# Side-chain swaps in a nanobody against an Ig-like domain

A site that sets greasy side chains among charged loops poses a double problem: a binder must cover the nonpolar surface without stranding the charges around it. Such was the site on this target, an Ig-like domain-containing protein from jawed vertebrates (Gnathostomata). All complexes described here were modeled, and all binding outcomes were predictions rather than measurements.

Target sequence: CSSLPYRSRLRQEDSPPRIVEHPSDLIVSKGEPATLNCKAEGRPAPTVEWYKDGERVETDRDNPRSHRMLLPSGSLFFLRIVHGRRSKPDDGSYVCVARNYLGEAVSHNASLEVASKYSFPPLLQVIGACGDH

Starting nanobody: EVQLVESGGGLVQPGGSLRLSCAASGYTVSNSINGWYRQAPGKGREFVAAIFSSGRTEYADSVKGRFTISRDNSKNTVYLQMNSLRAEDTAVYYCAALDYYSDSGFYWGQGTQVTVSS

Folding the sequences together gives this model.
């Protein structure tokens, strides 16, 4: 009877997904680009989906004209952050979910907040208002 | 290391034209999402235009029909042709890039000032 330890040491085996880079909280301005990072490991390589406030995020994989891109790394890239009444805002609480046939892994929550006025804590840009100089 | 260097900004009268250039190094523009963003005094930075690796382009509504983004892959350079300039186009213009296929981050140039005034 071959023992499991020898067989495990001699060949690679499939594994369930694991999130190795979680997204971080962001504060961004409307119209700017943004990235929520996510990197997952697993065998076979997991697929990644994003959820905002519990709803699946539509990306360029669903609609090629989407302003949200699912990068090959698993990260979610926004060409320009949307905030306002004419379109669904990008503000919210995000998770990435990595899946393969062995299971799923869910990231930490990351909040994406849209600053409606960038002049409130601008540390490097406010002309004549920067007290650090 | 990735570097983006803008040039071509300046002072121009309303109705005039400028062409901005963004010389990229350490990074291949044809494999990337390349764009222009701008920031006017007292306002946040806003999207202007993007060109995708496929060559597809996107524009902010405020610049459609007046601005054209393009690239020259042999020079690894991205351009923004700005025509029919208006006072509201006055801003610092930033070249930006995202390497679509890597874990590398989003990169900004230093910015170039465009001033449209009589």
């Amino acid at each position: 009877c071959s023992s499991l330890p020898y067989r495990s040491r001699l060949r690679q085996e499939d594994s369930p997904p694991r999130i190795v880079e979680h997204p971080s909280d962001l504060i961004v301005s409307k119209g700017e680009p943004a990235t929520l990072n996510c990197k997952a490991e697993g065998r076979p390589a997991p697929t990644v989906e994003w959820y905002k406030d519990g709803e699946r995020v539509e990306t360029d994989r669903d609609n090629p004209r989407s302003h949200r891109m699912l990068l090959p790394s698993g990260s979610l890239f926004f060409l320009r952050i949307v905030h306002g009444r004419r379109s669904k805002p990008d503000d919210g609480s995000y998770v990435c979910v990595a899946r393969n046939y062995l299971g799923e892994a869910v990231s930490h929550n990351a909040s994406l907040e849209v600053a409606s006025k960038y002049s409130f804590p601008p540390l490097l840009q406010v002309i004549g208002a920067c007290g650090d100089h | 290391e990735v570097q983006l260097v803008e040039s071509g900004g300046g002072l121009v009268q309303p109705g005039g034209s400028l062409r901005l250039s963004c010389a990229a190094s350490g990074y291949t523009v044809s494999n990337s999402i390349n764009g222009w963003y701008r920031q006017a005094p007292g306002k946040g930075r806003e999207f202007v235009a993007a060109i995708f690796s496929s060559g597809r382009t996107e524009y902010a509504d405020s610049v459609k029909g007046r601005f054209t983004i393009s690239r020259d892959n042999s020079k690894n350079t991205v351009y923004l042709q700005m025509n029919s300039l208006r006072a509201e186009d006055t801003a610092v213009y930033y070249c930006a890039a995202l390497d679509y296929y890597s874990d590398s981050g989003f990169y900004w140039g230093q910015g170039t000032q465009v001033t449209v005034s009589s």

Numbering ran sequentially along each chain, not by an antibody scheme. The target's strands presented M69, L71 and F77, and its loops P33, L79, R65 and R80. The binder met this surface with its three CDR loops and its framework, where Y37 and F47 hydrogen-bonded to the backbone of target L79 and G31, respectively. Each trial applied swaps to the incumbent, the best binder so far.

## R56->K + Y100->R

Binder R56, in CDR2, hydrogen-bonded to the backbone of target P64, while Y100, in CDR3, lay against target L71 and P72. Benchmarked against the incumbent, the variant ranked lower for predicted binding.

In a shifted pose, R100 formed a salt bridge with target D60, but K56 lost the hydrogen bond and sat against the like-charged target R65. The new bridge perhaps failed to repay that repulsion and the lost packing.

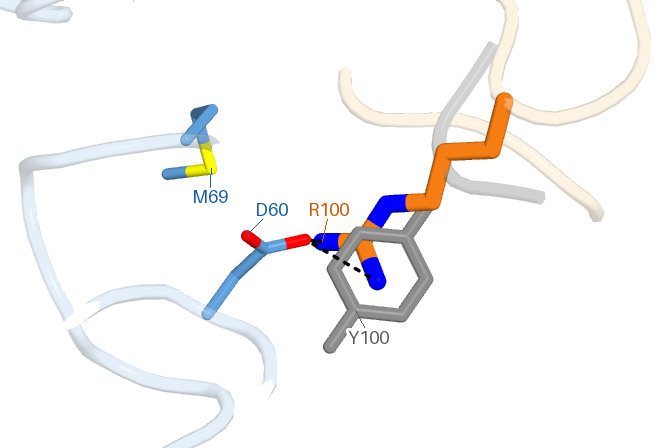
Y100->R near target D60 and M69, with the old binder laid onto the new pose (old side chain gray, new orange, target residues blue). In every panel, a dashed line is a polar contact in that particular model; the text follows the consensus of the predictions, so the two can differ.

## R56->H + F106->D

This trial replaced binder R56, the partner of target P64, and F106, a CDR3 ring resting on target P33 and F77. The swaps probably left the modeled binder holding the target far less tightly.

No reliable pose emerged. A carboxylate is costly to bury against nonpolar rings, making D106 the likelier cause, although H56 may have contributed.

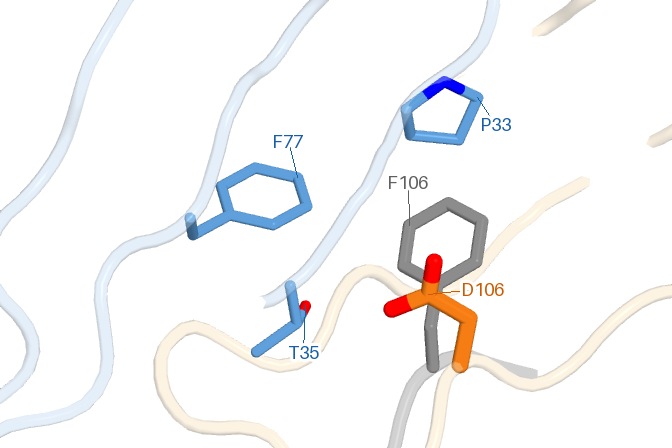
F106->D near target P33, T35 and F77, with the variant laid onto the earlier pose.

## Y100->W + D103->H

Binder Y100 covered target L71 and P72, and D103, also in CDR3, formed a salt bridge with target K39. The pair was predicted to be about neutral for binding.

The pose moved, and neither new residue kept a steady contact. Both original interactions therefore seemed dispensable, though the incumbent was retained.

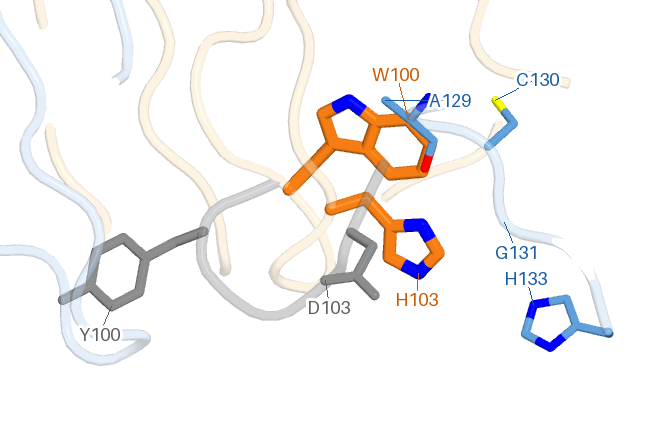
Y100->W + D103->H with target A129, C130, G131 and H133, the old binder laid onto the new pose.

## Y100->L + D103->N

The same binder residues, facing target L71, P72 and K39, were exchanged for a smaller hydrophobe and an uncharged amide. With both swaps present, the binder's grip was expected to stay much the same.

L100 only grazed target L71 and P72, while N103 rested on target K39 without a salt bridge. Exposed ion pairs often add little because water competes for both charges, which may have applied here.

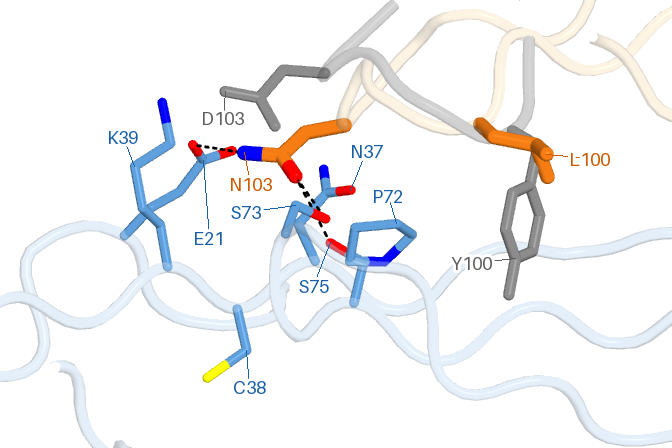
Y100->L + D103->N near target N37, K39, P72 and S73.

## L98->Y + D103->P

Binder L98, in CDR3, packed against target L71 and F77, and D103 paired with target K39. Set against the incumbent, the variant ranked about equally for predicted binding.

Y98 kept both partners and reached target T35, whereas P103 made no lasting contact. The pose shifted and binder A50 left target L79. Position 98 apparently had room for a ring, without evident profit.

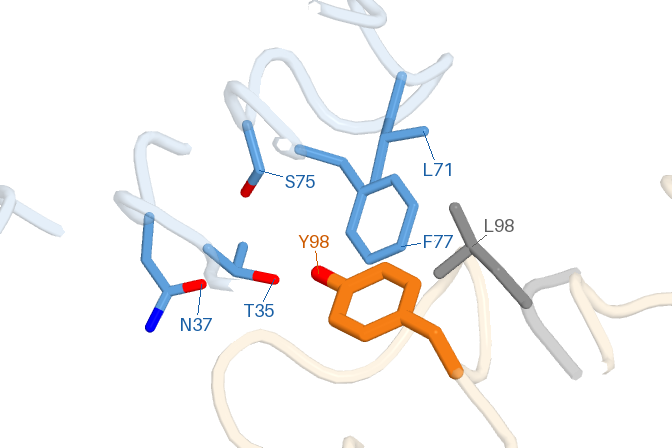
L98->Y near target T35, L71 and F77.

## F52->G + F106->W

Binder F52, in CDR2, lay on target M69, and F106 on target P33 and F77. In all likelihood, the swaps left the modeled complex far weaker.

The variant had no dependable pose. Glycine removed a nonpolar side chain, and tryptophan may have crowded the interface; the two effects could not be separated.

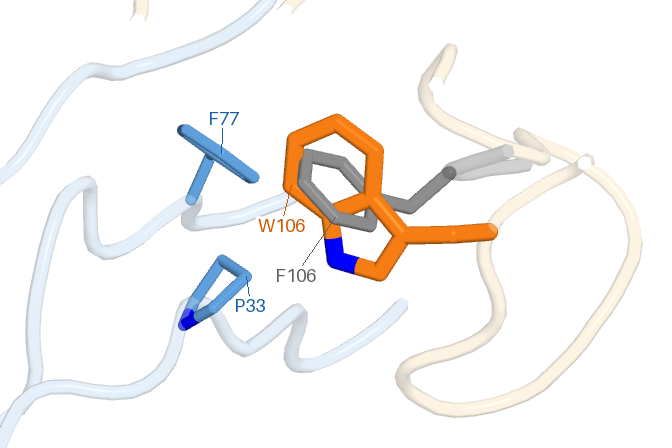
F106->W beside target P33 and F77.

## I33->V + L98->S

Binder I33, in CDR1, shared target F77 with binder L98, which also touched target L71. The combination was computed to be strongly unfavorable for binding.

The binder could not be placed with confidence. Both side chains shrank and one became polar, plausibly leaving target F77 poorly covered.

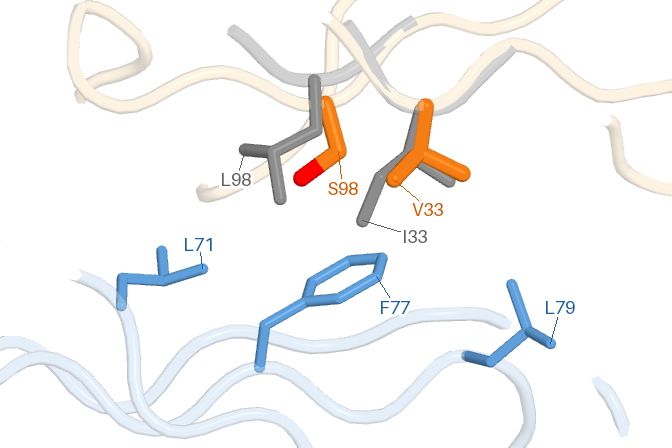
I33->V + L98->S near target L71, F77 and L79, with the variant laid onto the earlier pose.

## Y100->L + F106->G

Binder Y100 met target L71 and P72, while F106 met target P33 and F77. Given these swaps, the binder's hold was predicted to loosen greatly.

No convincing pose was found. Since L100 had been tolerated earlier, suspicion fell on G106, which offered no side chain to the hydrophobic patch and may have made CDR3 more flexible.

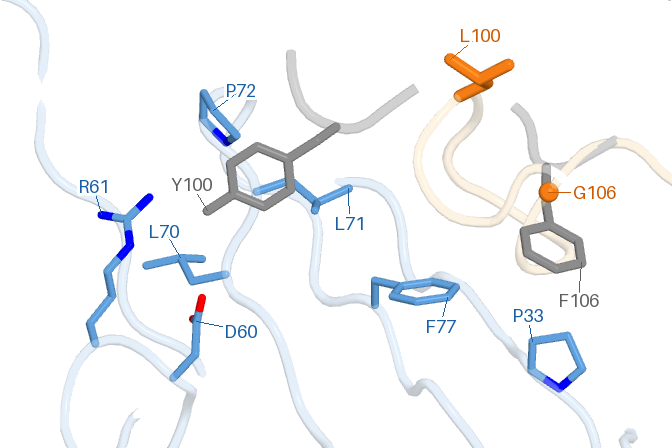
Y100->L + F106->G near target P33, L71, P72 and F77, with the variant laid onto the earlier pose.

## F52->Y + Y101->V

Binder F52 rested on target M69, whereas Y101, in CDR3, had no steady partner. Compared with the incumbent, the variant ranked lower for predicted binding.

Y52 still met target M69 and V101 remained free, but the pose shifted, taking binder I33 from target F77 to M69. The added hydroxyl or an altered CDR3 shape might have been responsible; the contacts did not settle it.

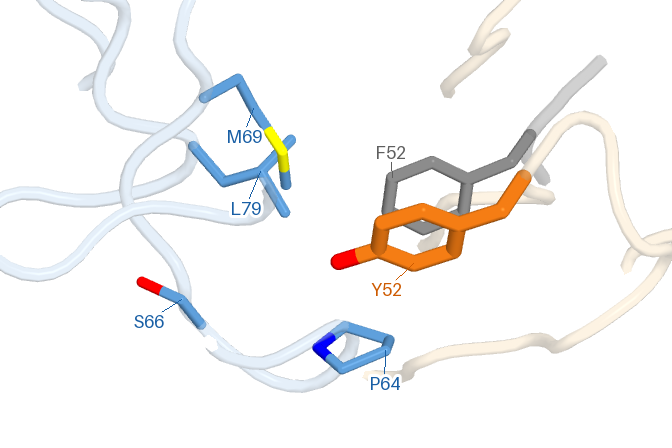
F52->Y near target P64, S66, M69 and L79.

## E58->D + F106->L

Binder E58, in CDR2, leaned on target L79, and F106 on target P33 and F77. The swaps probably left the modeled binder attached more tightly, and this variant became the incumbent.

In the shifted pose, D58 formed a salt bridge with target R80, and L106 kept both nonpolar partners. Binder I33 moved from target F77 to M69. The shorter acid seemed better placed to pair its charge while leucine preserved the packing, but neither swap was tested alone.

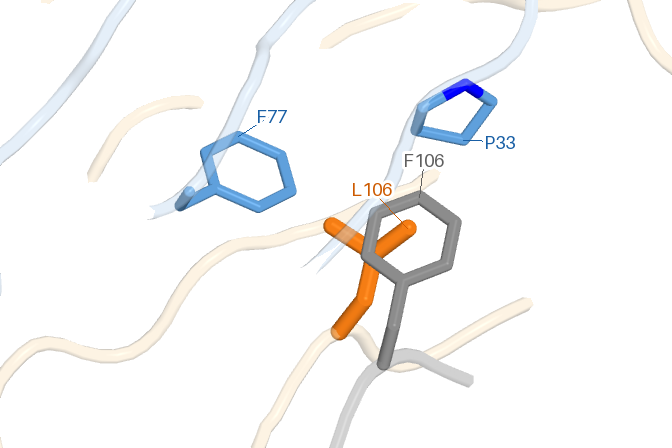
F106->L beside target P33 and F77.

## S54->D + S104->E

Neither binder serine, S54 in CDR2 or S104 in CDR3, touched the target steadily. Together the swaps were predicted to be favorable for binding, and both were carried into a new incumbent.

D54 made no stable contact, and E104 merely brushed target L71. As the pose shifted, binder W108 gained target F77, while binder F52 left target M69 and binder L106 left target P33. These contacts did not explain the gain, although longer-range attraction to the target's arginines was conceivable.

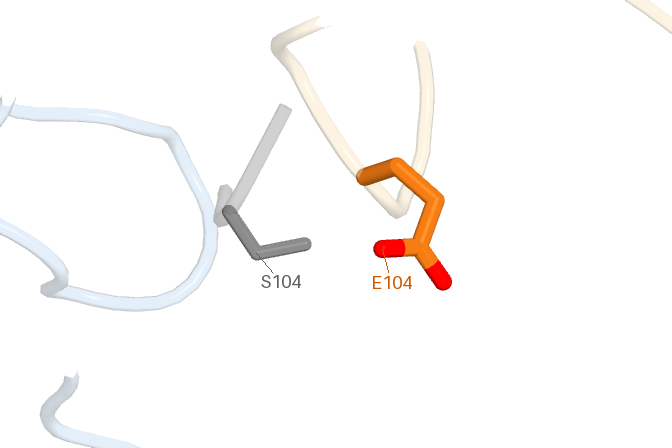
S104->E, with the old binder laid onto the new pose and no target residue close enough to draw.

## I33->L + D103->Q

Binder I33 now packed against target M69, and D103 only skimmed target P72 and S73. With these swaps in place, the binder's hold was expected to loosen.

L33 lay on target L79 instead, and Q103 grazed target S73. Because position 103 had tolerated several replacements, the differently branched leucine was the likelier cause, though those tests preceded the latest changes in pose.

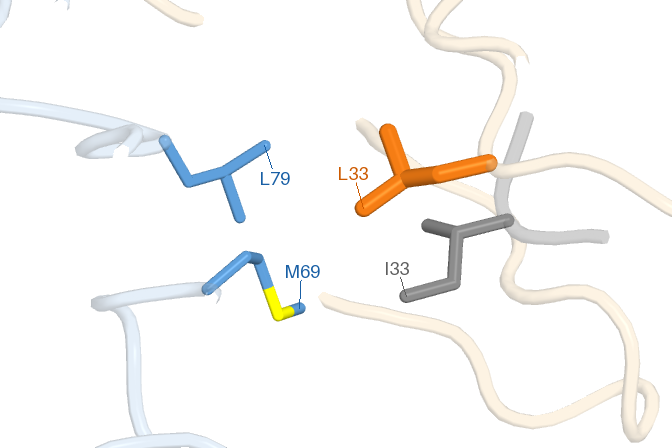
I33->L near target M69 and L79.

## G105->K + L106->D

In CDR3, binder G105 lightly touched target L71 and P72, and L106 now sat on target L71 and F77. Benchmarked against the incumbent, the variant ranked far lower for predicted binding.

No trustworthy pose remained. As before, aspartate at 106 presumably clashed chemically with the hydrophobic patch, and lysine may also have crowded the space beside it.

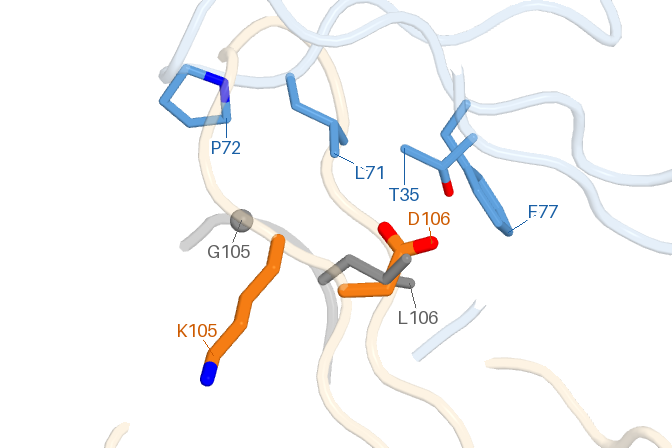
G105->K + L106->D near target T35, L71, P72 and F77, with the variant laid onto the earlier pose.

## R56->D + L98->V

Binder R56 hydrogen-bonded to the backbone of target P64 but also pressed against the like-charged target R65. Binder L98 rested on target F77. The swaps probably left the modeled binder holding about as tightly, so the incumbent stood.

D56 and binder D54 both formed salt bridges with target R65, and V98 retained target F77. These gains may have been offset by the lost hydrogen bond and by binder Y100 leaving target P72.

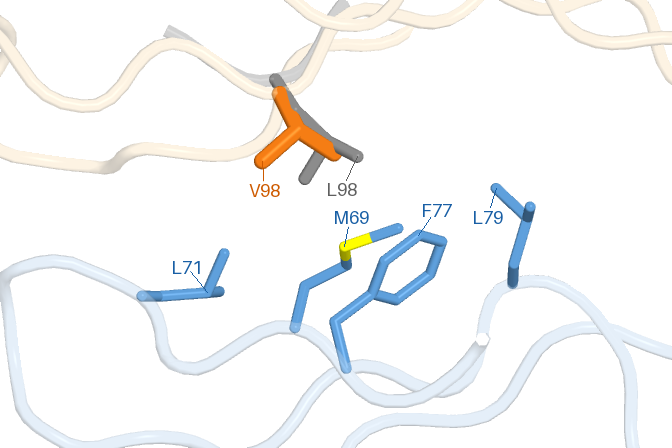
L98->V near target M69, L71, F77 and L79.

## F52->I + D99->T

Binder F52 now lay against target L79, while D99, in CDR3, grazed target P72. The pair was computed to be unfavorable for binding.

I52 met target R65 instead, and T99 stayed peripheral. Binder R56 lost its bond to target P64, and binder Y100 lost target P72. A flat nonpolar ring at 52 may have supported CDR2 best, although T99 could have shared the blame.

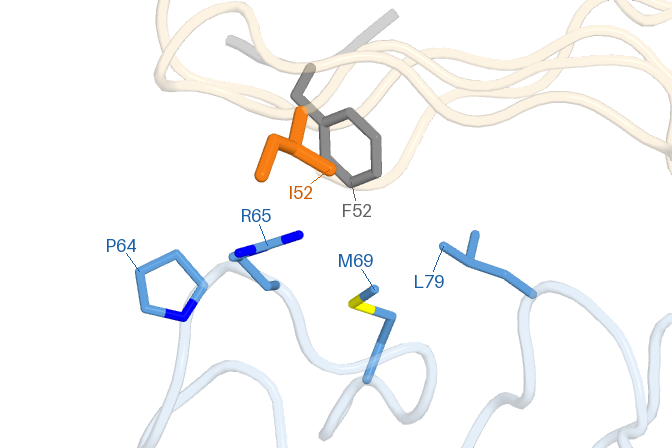
F52->I near target P64, R65, M69 and L79.

## L98->F + L106->I

Binder L98 and L106 both packed against target F77, with L106 also covering target L71. Once both were swapped, the binder's hold was predicted to loosen sharply.

F98 spread across target M69, L71 and F77, but I106 kept only target F77, which binder W108 no longer reached. Binder R56 switched its backbone bond from target P64 to R65. Since tyrosine had been tolerated at 98, the beta-branched I106, or its combination with a bulky neighbor, seemed the likelier problem.

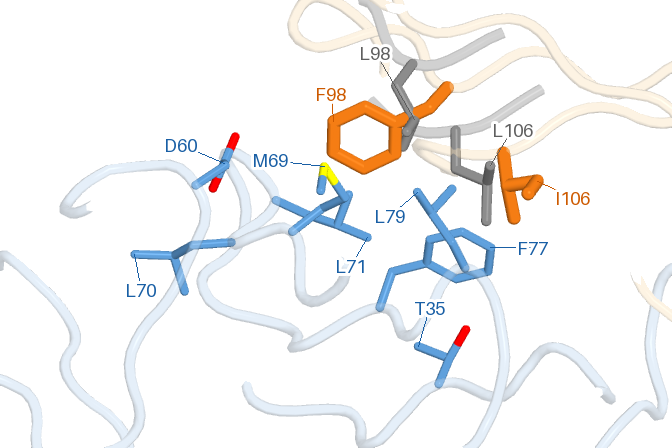
L98->F + L106->I near target M69, L71, F77 and L79.

## The resulting design and what the site favored

The best design carried S54->D + E58->D + S104->E + F106->L. It ranked far above the start for predicted binding, with a confidently modeled interface.

Final nanobody: EVQLVESGGGLVQPGGSLRLSCAASGYTVSNSINGWYRQAPGKGREFVAAIFSDGRTDYADSVKGRFTISRDNSKNTVYLQMNSLRAEDTAVYYCAALDYYSDEGLYWGQGTQVTVSS

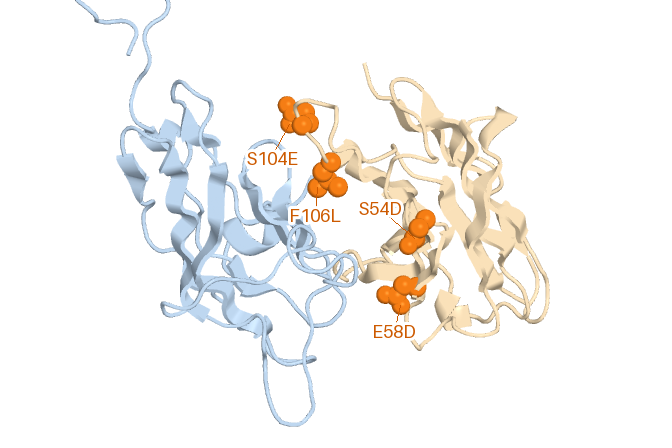
The whole final complex, with the target pale blue, the binder pale orange and side chains differing from the start as orange spheres.

The predictions favored nonpolar cover for target L71 and F77, supplied by binder L106 and L98. Leucine or phenylalanine served at 106, and position 98 tolerated valine or tyrosine. Binder I33 on target M69 and F52 on target L79 were best left alone. Framework residues Y37, F47 and W108, never varied, completed the interface around target G31, P33, F77, L79 and R80.

At the rim, the predictions favored acids: binder D58 paired with target R80, and D54 and E104 came with a gain despite little direct contact. Binder positions 100 and 103 were comparatively permissive, and 56 accepted arginine or aspartate.

The predictions argued against aspartate, glycine, tryptophan or isoleucine at binder position 106, serine at 98, and the replacements tried at 33 and 52. Because every swap came paired with another, these preferences remained inferences.